# A nanobody against a Propionivibrio HPt domain

The target is an HPt (histidine-containing phosphotransfer) domain-containing protein from Propionivibrio: MNEVKQDAAVRQQESAGTTSTSSALASLRRIRIDEALARFGGDQERYIHWLIEFTEHGPNAAAQIRQAITNGTIDAATKLAHALKGRTGMLGMGELHAICQTLELALRSGDPPLMWLEELETAVDEMRAQITTALGPGR

The starting nanobody, numbered sequentially along its chain, is: QVQLVESGGGLVQPGGRLRLSCAASGFIDDDAFMQWYRQSPGTERELVAAIFLADSRTDYGDSVKGRFTISRDNAKTTVYLEMNSLKPEDTATYYCSAFYDDKDYWGRGTQVTVSS

Structure prediction before any mutation:
């Protein structure tokens, strides 16, 4: 069909947009895809590039935040949480963005961060997994 | 409040080079996502290049890969677009944009004209 084949009127990857790419993007949950995609000028390929990069960046960032908290380097943890907030906001990951914001506030205020860190780690892994399933190798 | 000001546009011959600058006034930090767009009259706005300031990771539109480079200064207040091997098709108004603190910001644009 159109996802792996061309019909007579359809270009190699897409007809009016990527049929299989558009379906893969639409399958993602907890992402405001239309809002984020507008930020990339509607260029699905550019948006997908950053989503796929998040599958490595997100878990690495979460691990760095945990390490900073464990080491007592709260200013470093705060800076890392702030940067991840920006990344998730840009990508339209509203739930992750909100968790990052709450964690950042807790770190700045001296409030216990562990519950928010655990929420962050869970949400990051769930996001990584769904992106990998929808857009990863073999797409 | 963030304000973005582009500079460095102008008239250049095919094969030439230009460097655009986007200076941010107001507070902006490592969570900003900075982009260059371009638009010619009668065309859709096209994403040219993007950079996350936090880790300096970049991406480029297909039409400019290998010719353009987005970068930032050490003070994190200015983003650059180095444009090499310019073509008449690169003629456009170039806009800087930022996504920061849940808001989108746009500059007024700078004109680049590639013509003999």
């Amino acid at each position: 069909m159109n996802e792996v084949k061309q019909d007579a009127a359809v270009r190699q990857q897409e007809s009016a947009g990527t049929t299989s790419t558009s379906s893969a993007l639409a399958s993602l949950r907890r992402i405001r895809i239309d809002e984020a995609l507008a930020r990339f000028g509607g260029d699905q390929e550019r948006y997908i590039h950053w989503l796929i990069e998040f599958t490595e960046h997100g878990p690495n960032a979460a691990a760095q935040i945990r390490q900073a908290i464990t080491n007592g380097t709260i200013d470093a943890a705060t800076k890392l949480a702030h940067a991840l907030k920006g990344r998730t906001g840009m990508l339209g990951m509203g739930e992750l963005h909100a968790i990052c914001q709450t964690l950042e506030l807790a770190l700045r205020s001296g409030d216990p961060p562990l519950m928010w860190l655990e929420e962050l780690e869970t949400a990051v892994d769930e996001m990584r997994a769904q992106i990998t399933t929808a857009l990863g190798p073999g797409r | 409040q963030v304000q973005l000001v582009e500079s460095g546009g102008g008239l250049v011959q095919p094969g030439g080079r230009l460097r655009l600058s986007c200076a941010a006034s107001g507070f902006i930090d490592d969570d900003a996502f900075m982009q260059w767009y371009r638009q010619s009259p009668g065309t859709e706005r096209e994403l040219v290049a993007a950079i996350f300031l936090a880790d300096s990771r970049t991406d480029y539109g297909d039409s400019v890969k290998g010719r353009f480079t987005i970068s930032r200064d050490n003070a994190k207040t200015t983003v650059y677009l180095e444009m090499n091997s310019l073509k008449p098709e690169d003629t456009a108004t170039y806009y800087c944009s930022a996504f920061y603190d849940d808001k989108d910001y746009w500059g007024r644009g700078t004109q680049v004209t590639v013509s003999s």

All structures and binding outcomes here are computed predictions, with no measured affinities behind them.

## The CDR2 and CDR3 contacts

Following A to V at position 54 and D to N at position 102, the binder is predicted to bind more weakly. V54 sits more firmly against target A83, but N102 gives up the aspartate's hydrogen bond to target H97. Binder Q35 also loses its hydrogen bond to the backbone of target R39. Either mutation could be responsible, and neither is kept.

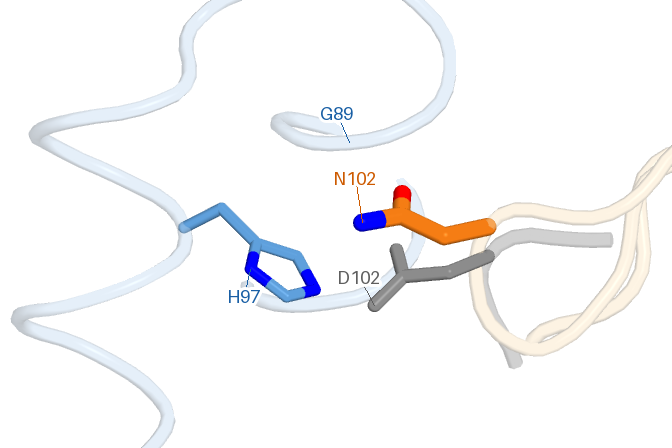
D to N at position 102 near target G89 and H97, with the old side chain gray, the new one orange and target residues blue. Only one of the repeated predictions is pictured each time, with dashes for its possible hydrogen bonds; the text goes by what most predictions agree on, which may be fewer bonds.

In the mutant with D to R at position 59 and D to Q at position 104, predicted recognition is far poorer than in the baseline. The aspartates formed salt bridges with target R46 and R39, respectively, and the mutant cannot be placed reliably on the target. A long, positive side chain facing R46 is a plausible problem, though the pair is not separated.

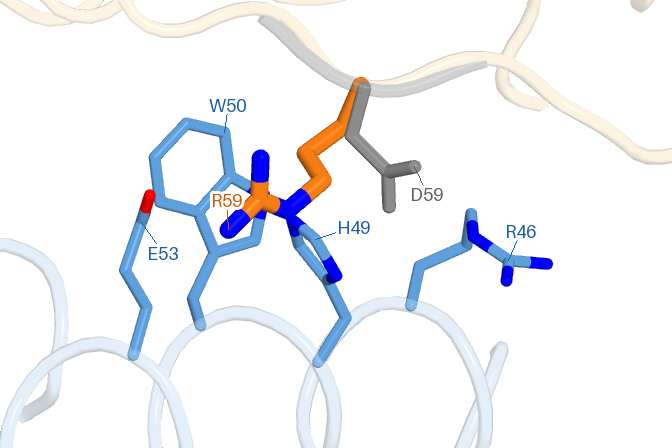
D to R at position 59, laid onto the earlier pose beside target R46, H49, W50 and E53.

With R to A at position 57 and D to E at position 102, the modelled complex is tighter than the baseline. In CDR2, A57 still rests on target W50 but gives up the arginine's salt bridge to target E53, so that bridge appears dispensable. In CDR3, the longer E102 keeps the hydrogen bond to target H97 and adds packing against it. Both mutations enter the baseline.

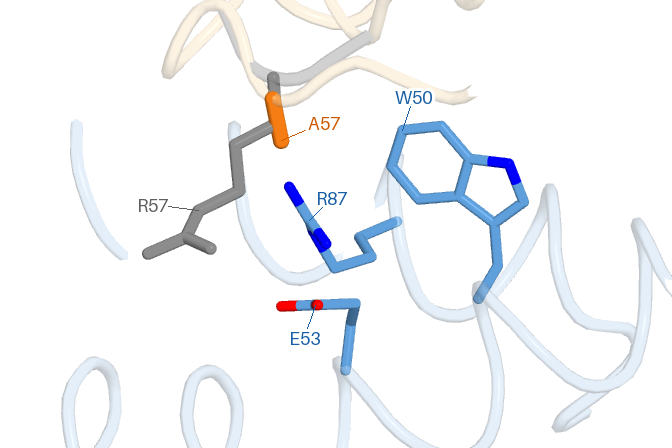
R to A at position 57, with target W50, E53 and R87.

When it comes to F to A at position 99, predicted binding gets worse. The CDR3 phenylalanine lies across target R39, G89 and M90, whereas alanine reaches only R39. Binder F52 also comes away from target W50. I infer that the ring fills a nonpolar space that a methyl group cannot, and F99 stays.

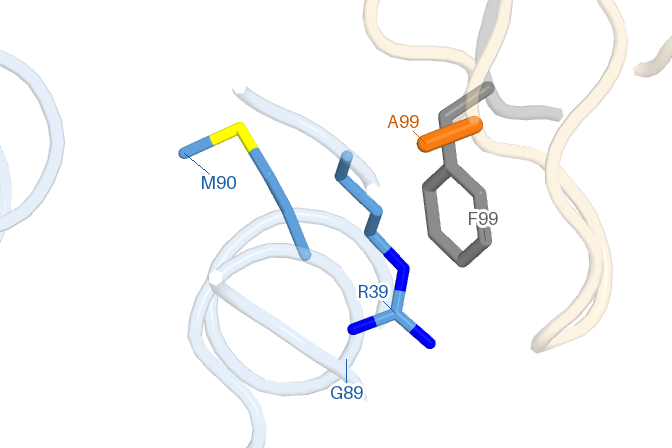
F to A at position 99, with target R39, G89 and M90.

If we change D to S at position 59, the binder is expected to bind about equally well. Serine loses the salt bridge to target R46 and the packing on R46 and H49, but hydrogen-bonds to target W50 while still lying against it. One polar contact may compensate for another, so a negative charge is apparently optional here. The baseline retains D59.

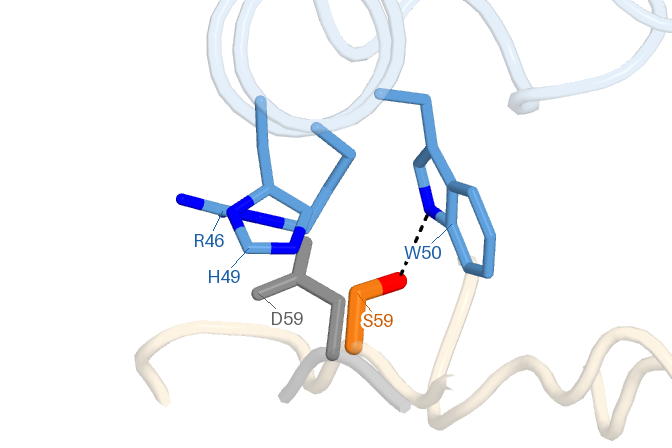
D to S at position 59, with target R46, H49 and W50.

Take T to S at position 58 with E to D at position 102. The pair leaves predicted binding about unchanged. Either residue at 58 only grazes target H49 and W50, while D102 keeps the hydrogen bond to target H97 without the extra packing. This suggests that the earlier gain owed more to A57 than to E102, although the change at 58 clouds the comparison. Neither mutation is adopted.

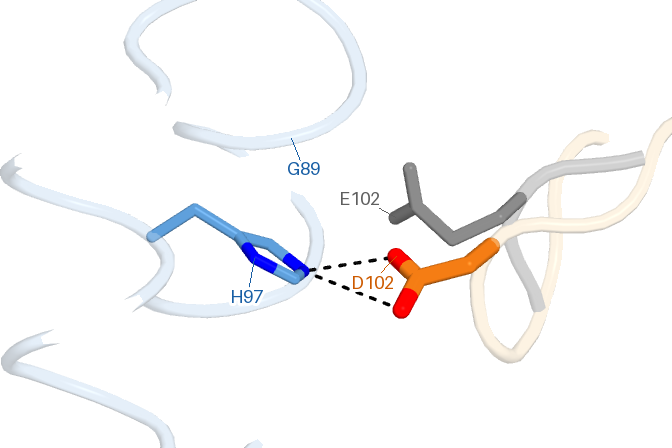
E to D at position 102, with target G89 and H97.

Following F to Q at both positions 52 and 99, computed binding is much weaker. F52 covered target W50, G86 and R87; glutamine offers only a hydrogen bond to the G86 backbone. Q99 retains target R39 but loses G89 and M90, just as alanine did. Framework Y37 also lets go of target G41. Flexible amides seem poor substitutes for these broad, nonpolar rings.

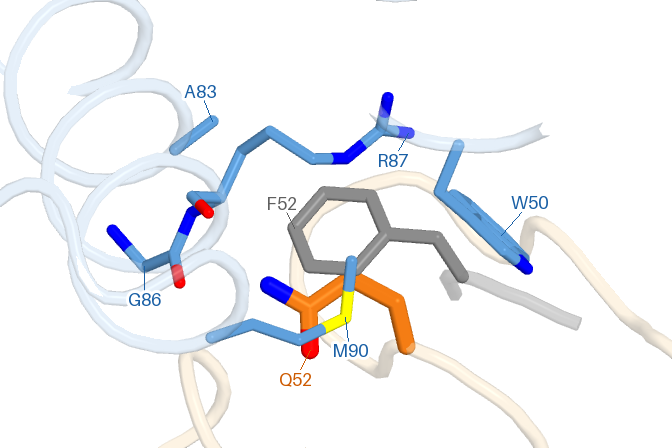
F to Q at position 52, with target W50, A83, G86, R87 and M90.

## The surface around target H82

In the mutant with D to Y at position 31, predicted recognition improves over the baseline. In the baseline model, this CDR1 aspartate leans only on target H82, while tyrosine extends to A83 as well. The benefit could come from the added surface or from removing a charge that is costly to shield from water. Y31 is carried forward.

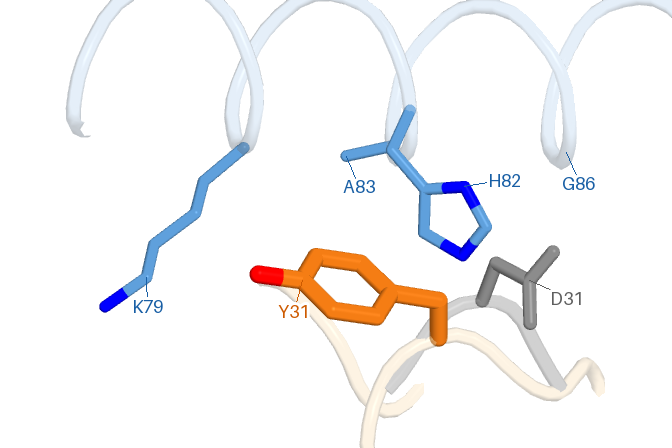
D to Y at position 31, with target K79, H82, A83 and G86.

With Y to T at position 31, the complex is modelled as about as tight as the baseline. Threonine keeps target H82 and trades A83 for G86. A ring is apparently unnecessary, which makes removal of the aspartate the likelier source of the previous gain. Binder D104 also loses its salt bridge to target R39, with no evident net cost. Y31 remains.

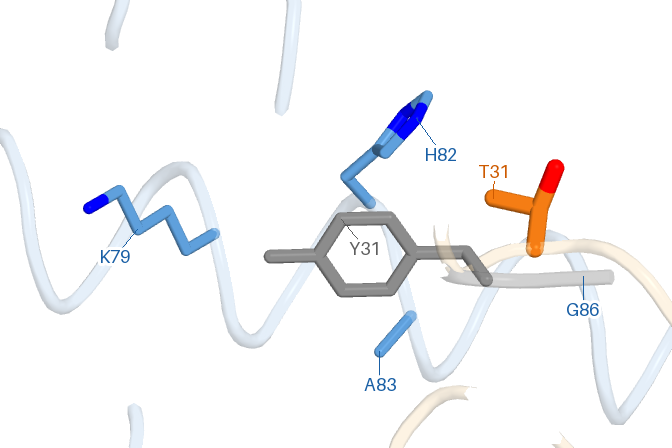
Y to T at position 31, with target K79, H82, A83 and G86.

As for Y to H at position 100, predicted binding stays about where it was. The CDR3 tyrosine only brushes target H82, and histidine makes no lasting contact, so there seems little to lose. The salt bridge from binder D62 to target R46 also disappears without an obvious penalty. The baseline is unchanged.

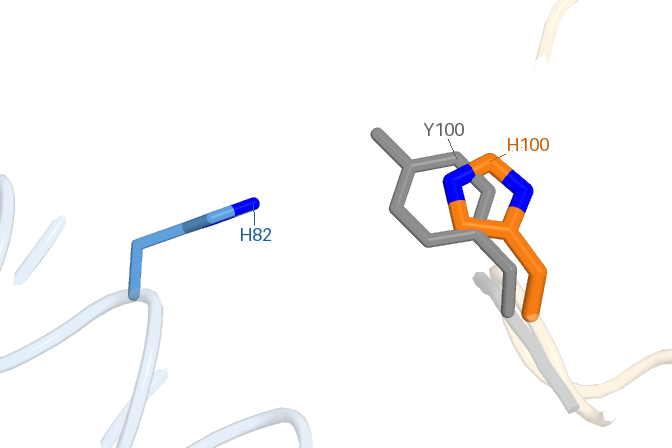
Y to H at position 100, with target H82.

If we combine Y to K at position 31 with F to L at position 52, the binder is expected to bind far worse. K31 keeps target H82 but brings its positive charge near target K85. Leucine holds on to target R87 while losing W50 and G86. CDR1 also rearranges, with D30 replacing D29 as the hydrogen-bond partner of target H82. Repulsion and lost ring packing could both contribute.

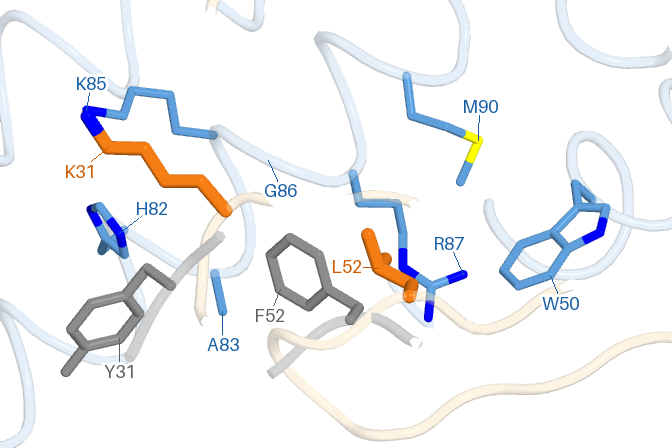
F to L at position 52 and Y to K at position 31, with target W50, H82, A83, K85, G86, R87 and M90.

Consider Y to S at position 31 with D to G at position 104. Together they help predicted binding. Serine touches only target H82, and binder D29 now packs there too, perhaps because it has more room. Glycine abandons the salt bridge to target R39 altogether. The contacts do not fully explain the gain or assign it to either mutation, and both join the baseline.

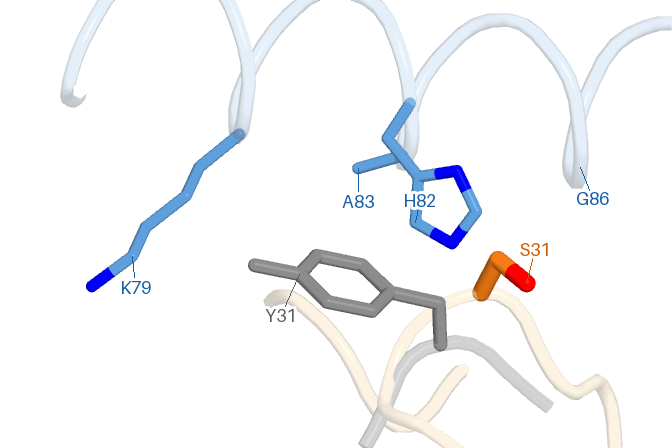
Y to S at position 31, with target K79, H82, A83 and G86.

## The face against target W50

Following F to L at position 33 and A to E at position 57, the binder is predicted to bind much more weakly. In CDR1, leucine keeps target F40 and M90 but loses the phenylalanine's contact with W50. E57 still lies on W50 and gains a salt bridge to target R87, yet it also approaches the like charge of target E53. Lost aromatic packing, repulsion or both may outweigh the new bridge.

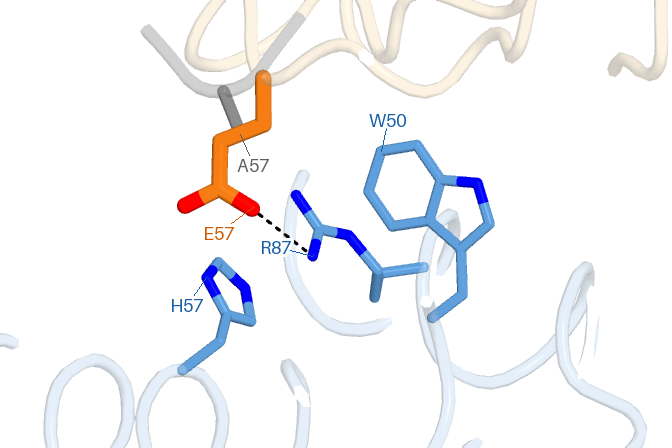
A to E at position 57, with target W50, H57 and R87.

In the mutant with F to Y at position 52, predicted recognition roughly equals the baseline's. Tyrosine preserves the packing on target A83, G86 and R87, reaches W50, and hydrogen-bonds to the backbone of A83 and R87. Those bonds may merely repay the cost of taking a hydroxyl out of water. Either ring seems to serve, and F52 stays.

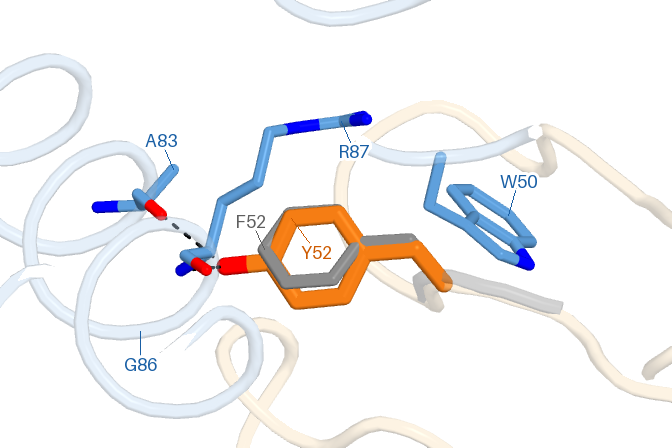
F to Y at position 52, with target W50, A83, G86 and R87.

With F to S at position 33 and D to E at position 59, the computed complex is far weaker than the baseline, and no dependable binding geometry emerges. Serine removes the ring that spanned target F40, W50 and M90. Glutamate preserves the charge that paired with target R46 but lengthens the side chain. I suspect the missing ring most, though crowding at 59 cannot be excluded.

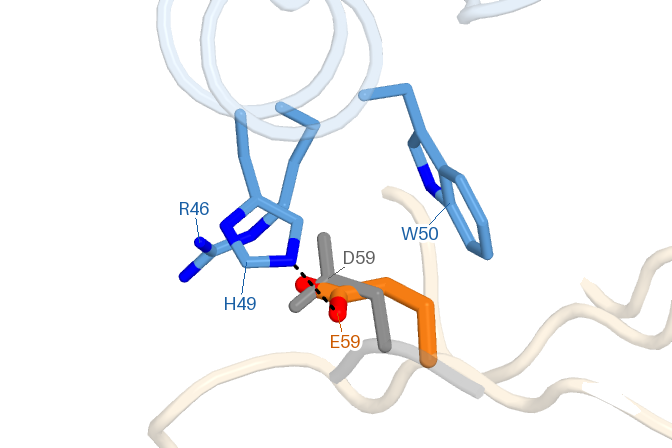
D to E at position 59, with target R46, H49 and W50.

## CDR1 and its neighbors

When it comes to D to N at position 29 with S to R at position 31, predicted binding gets much worse. N29 keeps its hydrogen bond to target H82 but stops packing on it. R31 adds its own hydrogen bond to H82 and reaches A83, while framework L47 loses target F40. The local contacts do not explain so large a drop; a more positive loop may sit poorly near target K85.

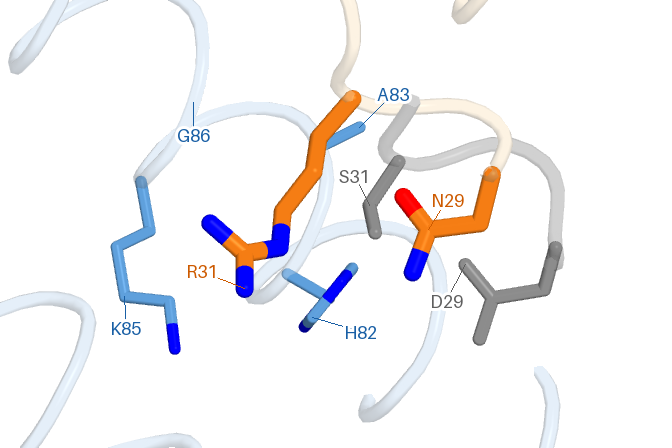
S to R at position 31 and D to N at position 29, with target H82, A83, K85 and G86.

If we pair S to G at position 31 with Q to L at position 35, the binder is expected to bind about as well. Glycine only skims target H82 and G86. Leucine exchanges the glutamine's hydrogen bond to the target R39 backbone for nonpolar contact with target M90, which may be an even trade. Neither mutation is retained.

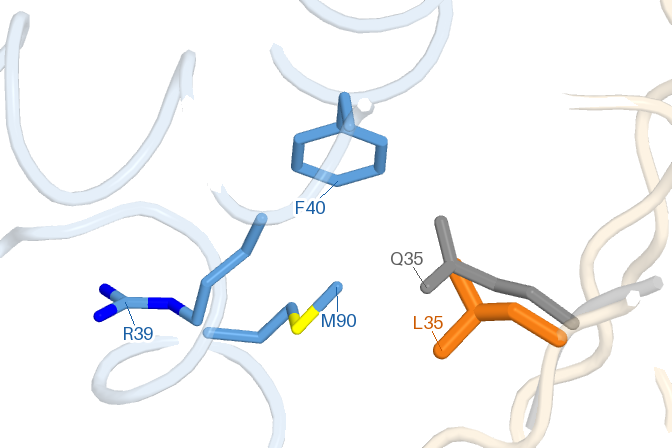
Q to L at position 35, with target R39, F40 and M90.

Take S to Q at position 31 with F to W at position 99. The combination hurts predicted binding. Glutamine packs on target H82 as serine did. Tryptophan keeps target R39 and M90 but loses G89, and binder F52 now meets M90. The larger ring may fit less well, although Q31 could share the blame. The baseline stands.

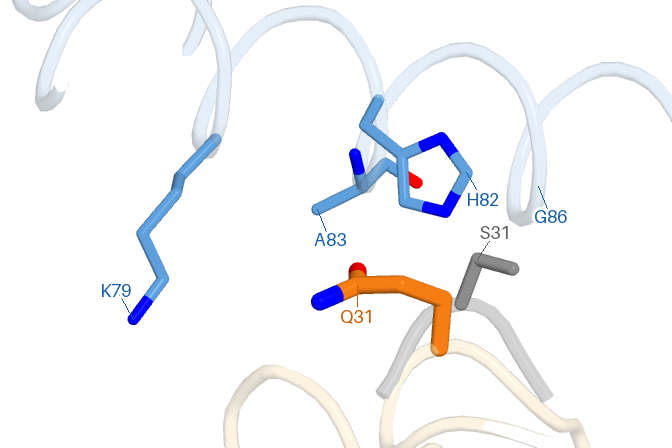
S to Q at position 31, with target K79, H82, A83 and G86.

## The complete interface

The best design carries D to S at position 31, R to A at position 57, D to E at position 102 and D to G at position 104. It is predicted to bind far better than the starting nanobody, with a confidently modelled interface.

Its sequence is: QVQLVESGGGLVQPGGRLRLSCAASGFIDDSAFMQWYRQSPGTERELVAAIFLADSATDYGDSVKGRFTISRDNAKTTVYLEMNSLKPEDTATYYCSAFYDEKGYWGRGTQVTVSS

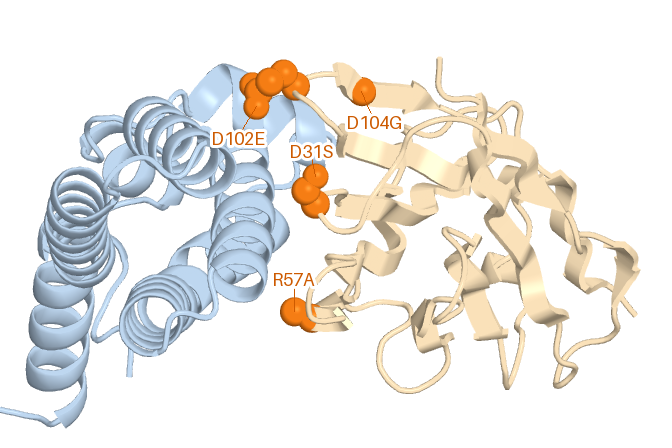
The final complex, with the target pale blue, the binder pale orange and side chains that differ from the start as orange spheres.

The predictions favor an aromatic core: binder F33 on target F40, W50 and M90; F or Y at 52 along target A83, G86 and R87; and F99 across target R39, G89 and M90. Every mutant that removes one of these rings fares worse, although only position 99 is tested that way alone.

Around this core, the models favor short side chains near target W50, with alanine at 57 and aspartate or serine at 59. Position 31 suits an uncharged residue such as serine, threonine or tyrosine, alongside binder D29 on target H82. Either acid at 102 holds target H97, and position 104 needs no salt bridge. Binder Y37, L47, D55 and Y60, which are never varied, supply further contacts to the target's R39 to R46 stretch and R87.

The changes to avoid, judging mostly from paired mutations, are loss of the core rings, tryptophan at 99, positive charge at 31, and long charged side chains at 57 or 59. An added hydrogen bond or salt bridge does not reliably improve predicted binding to this target.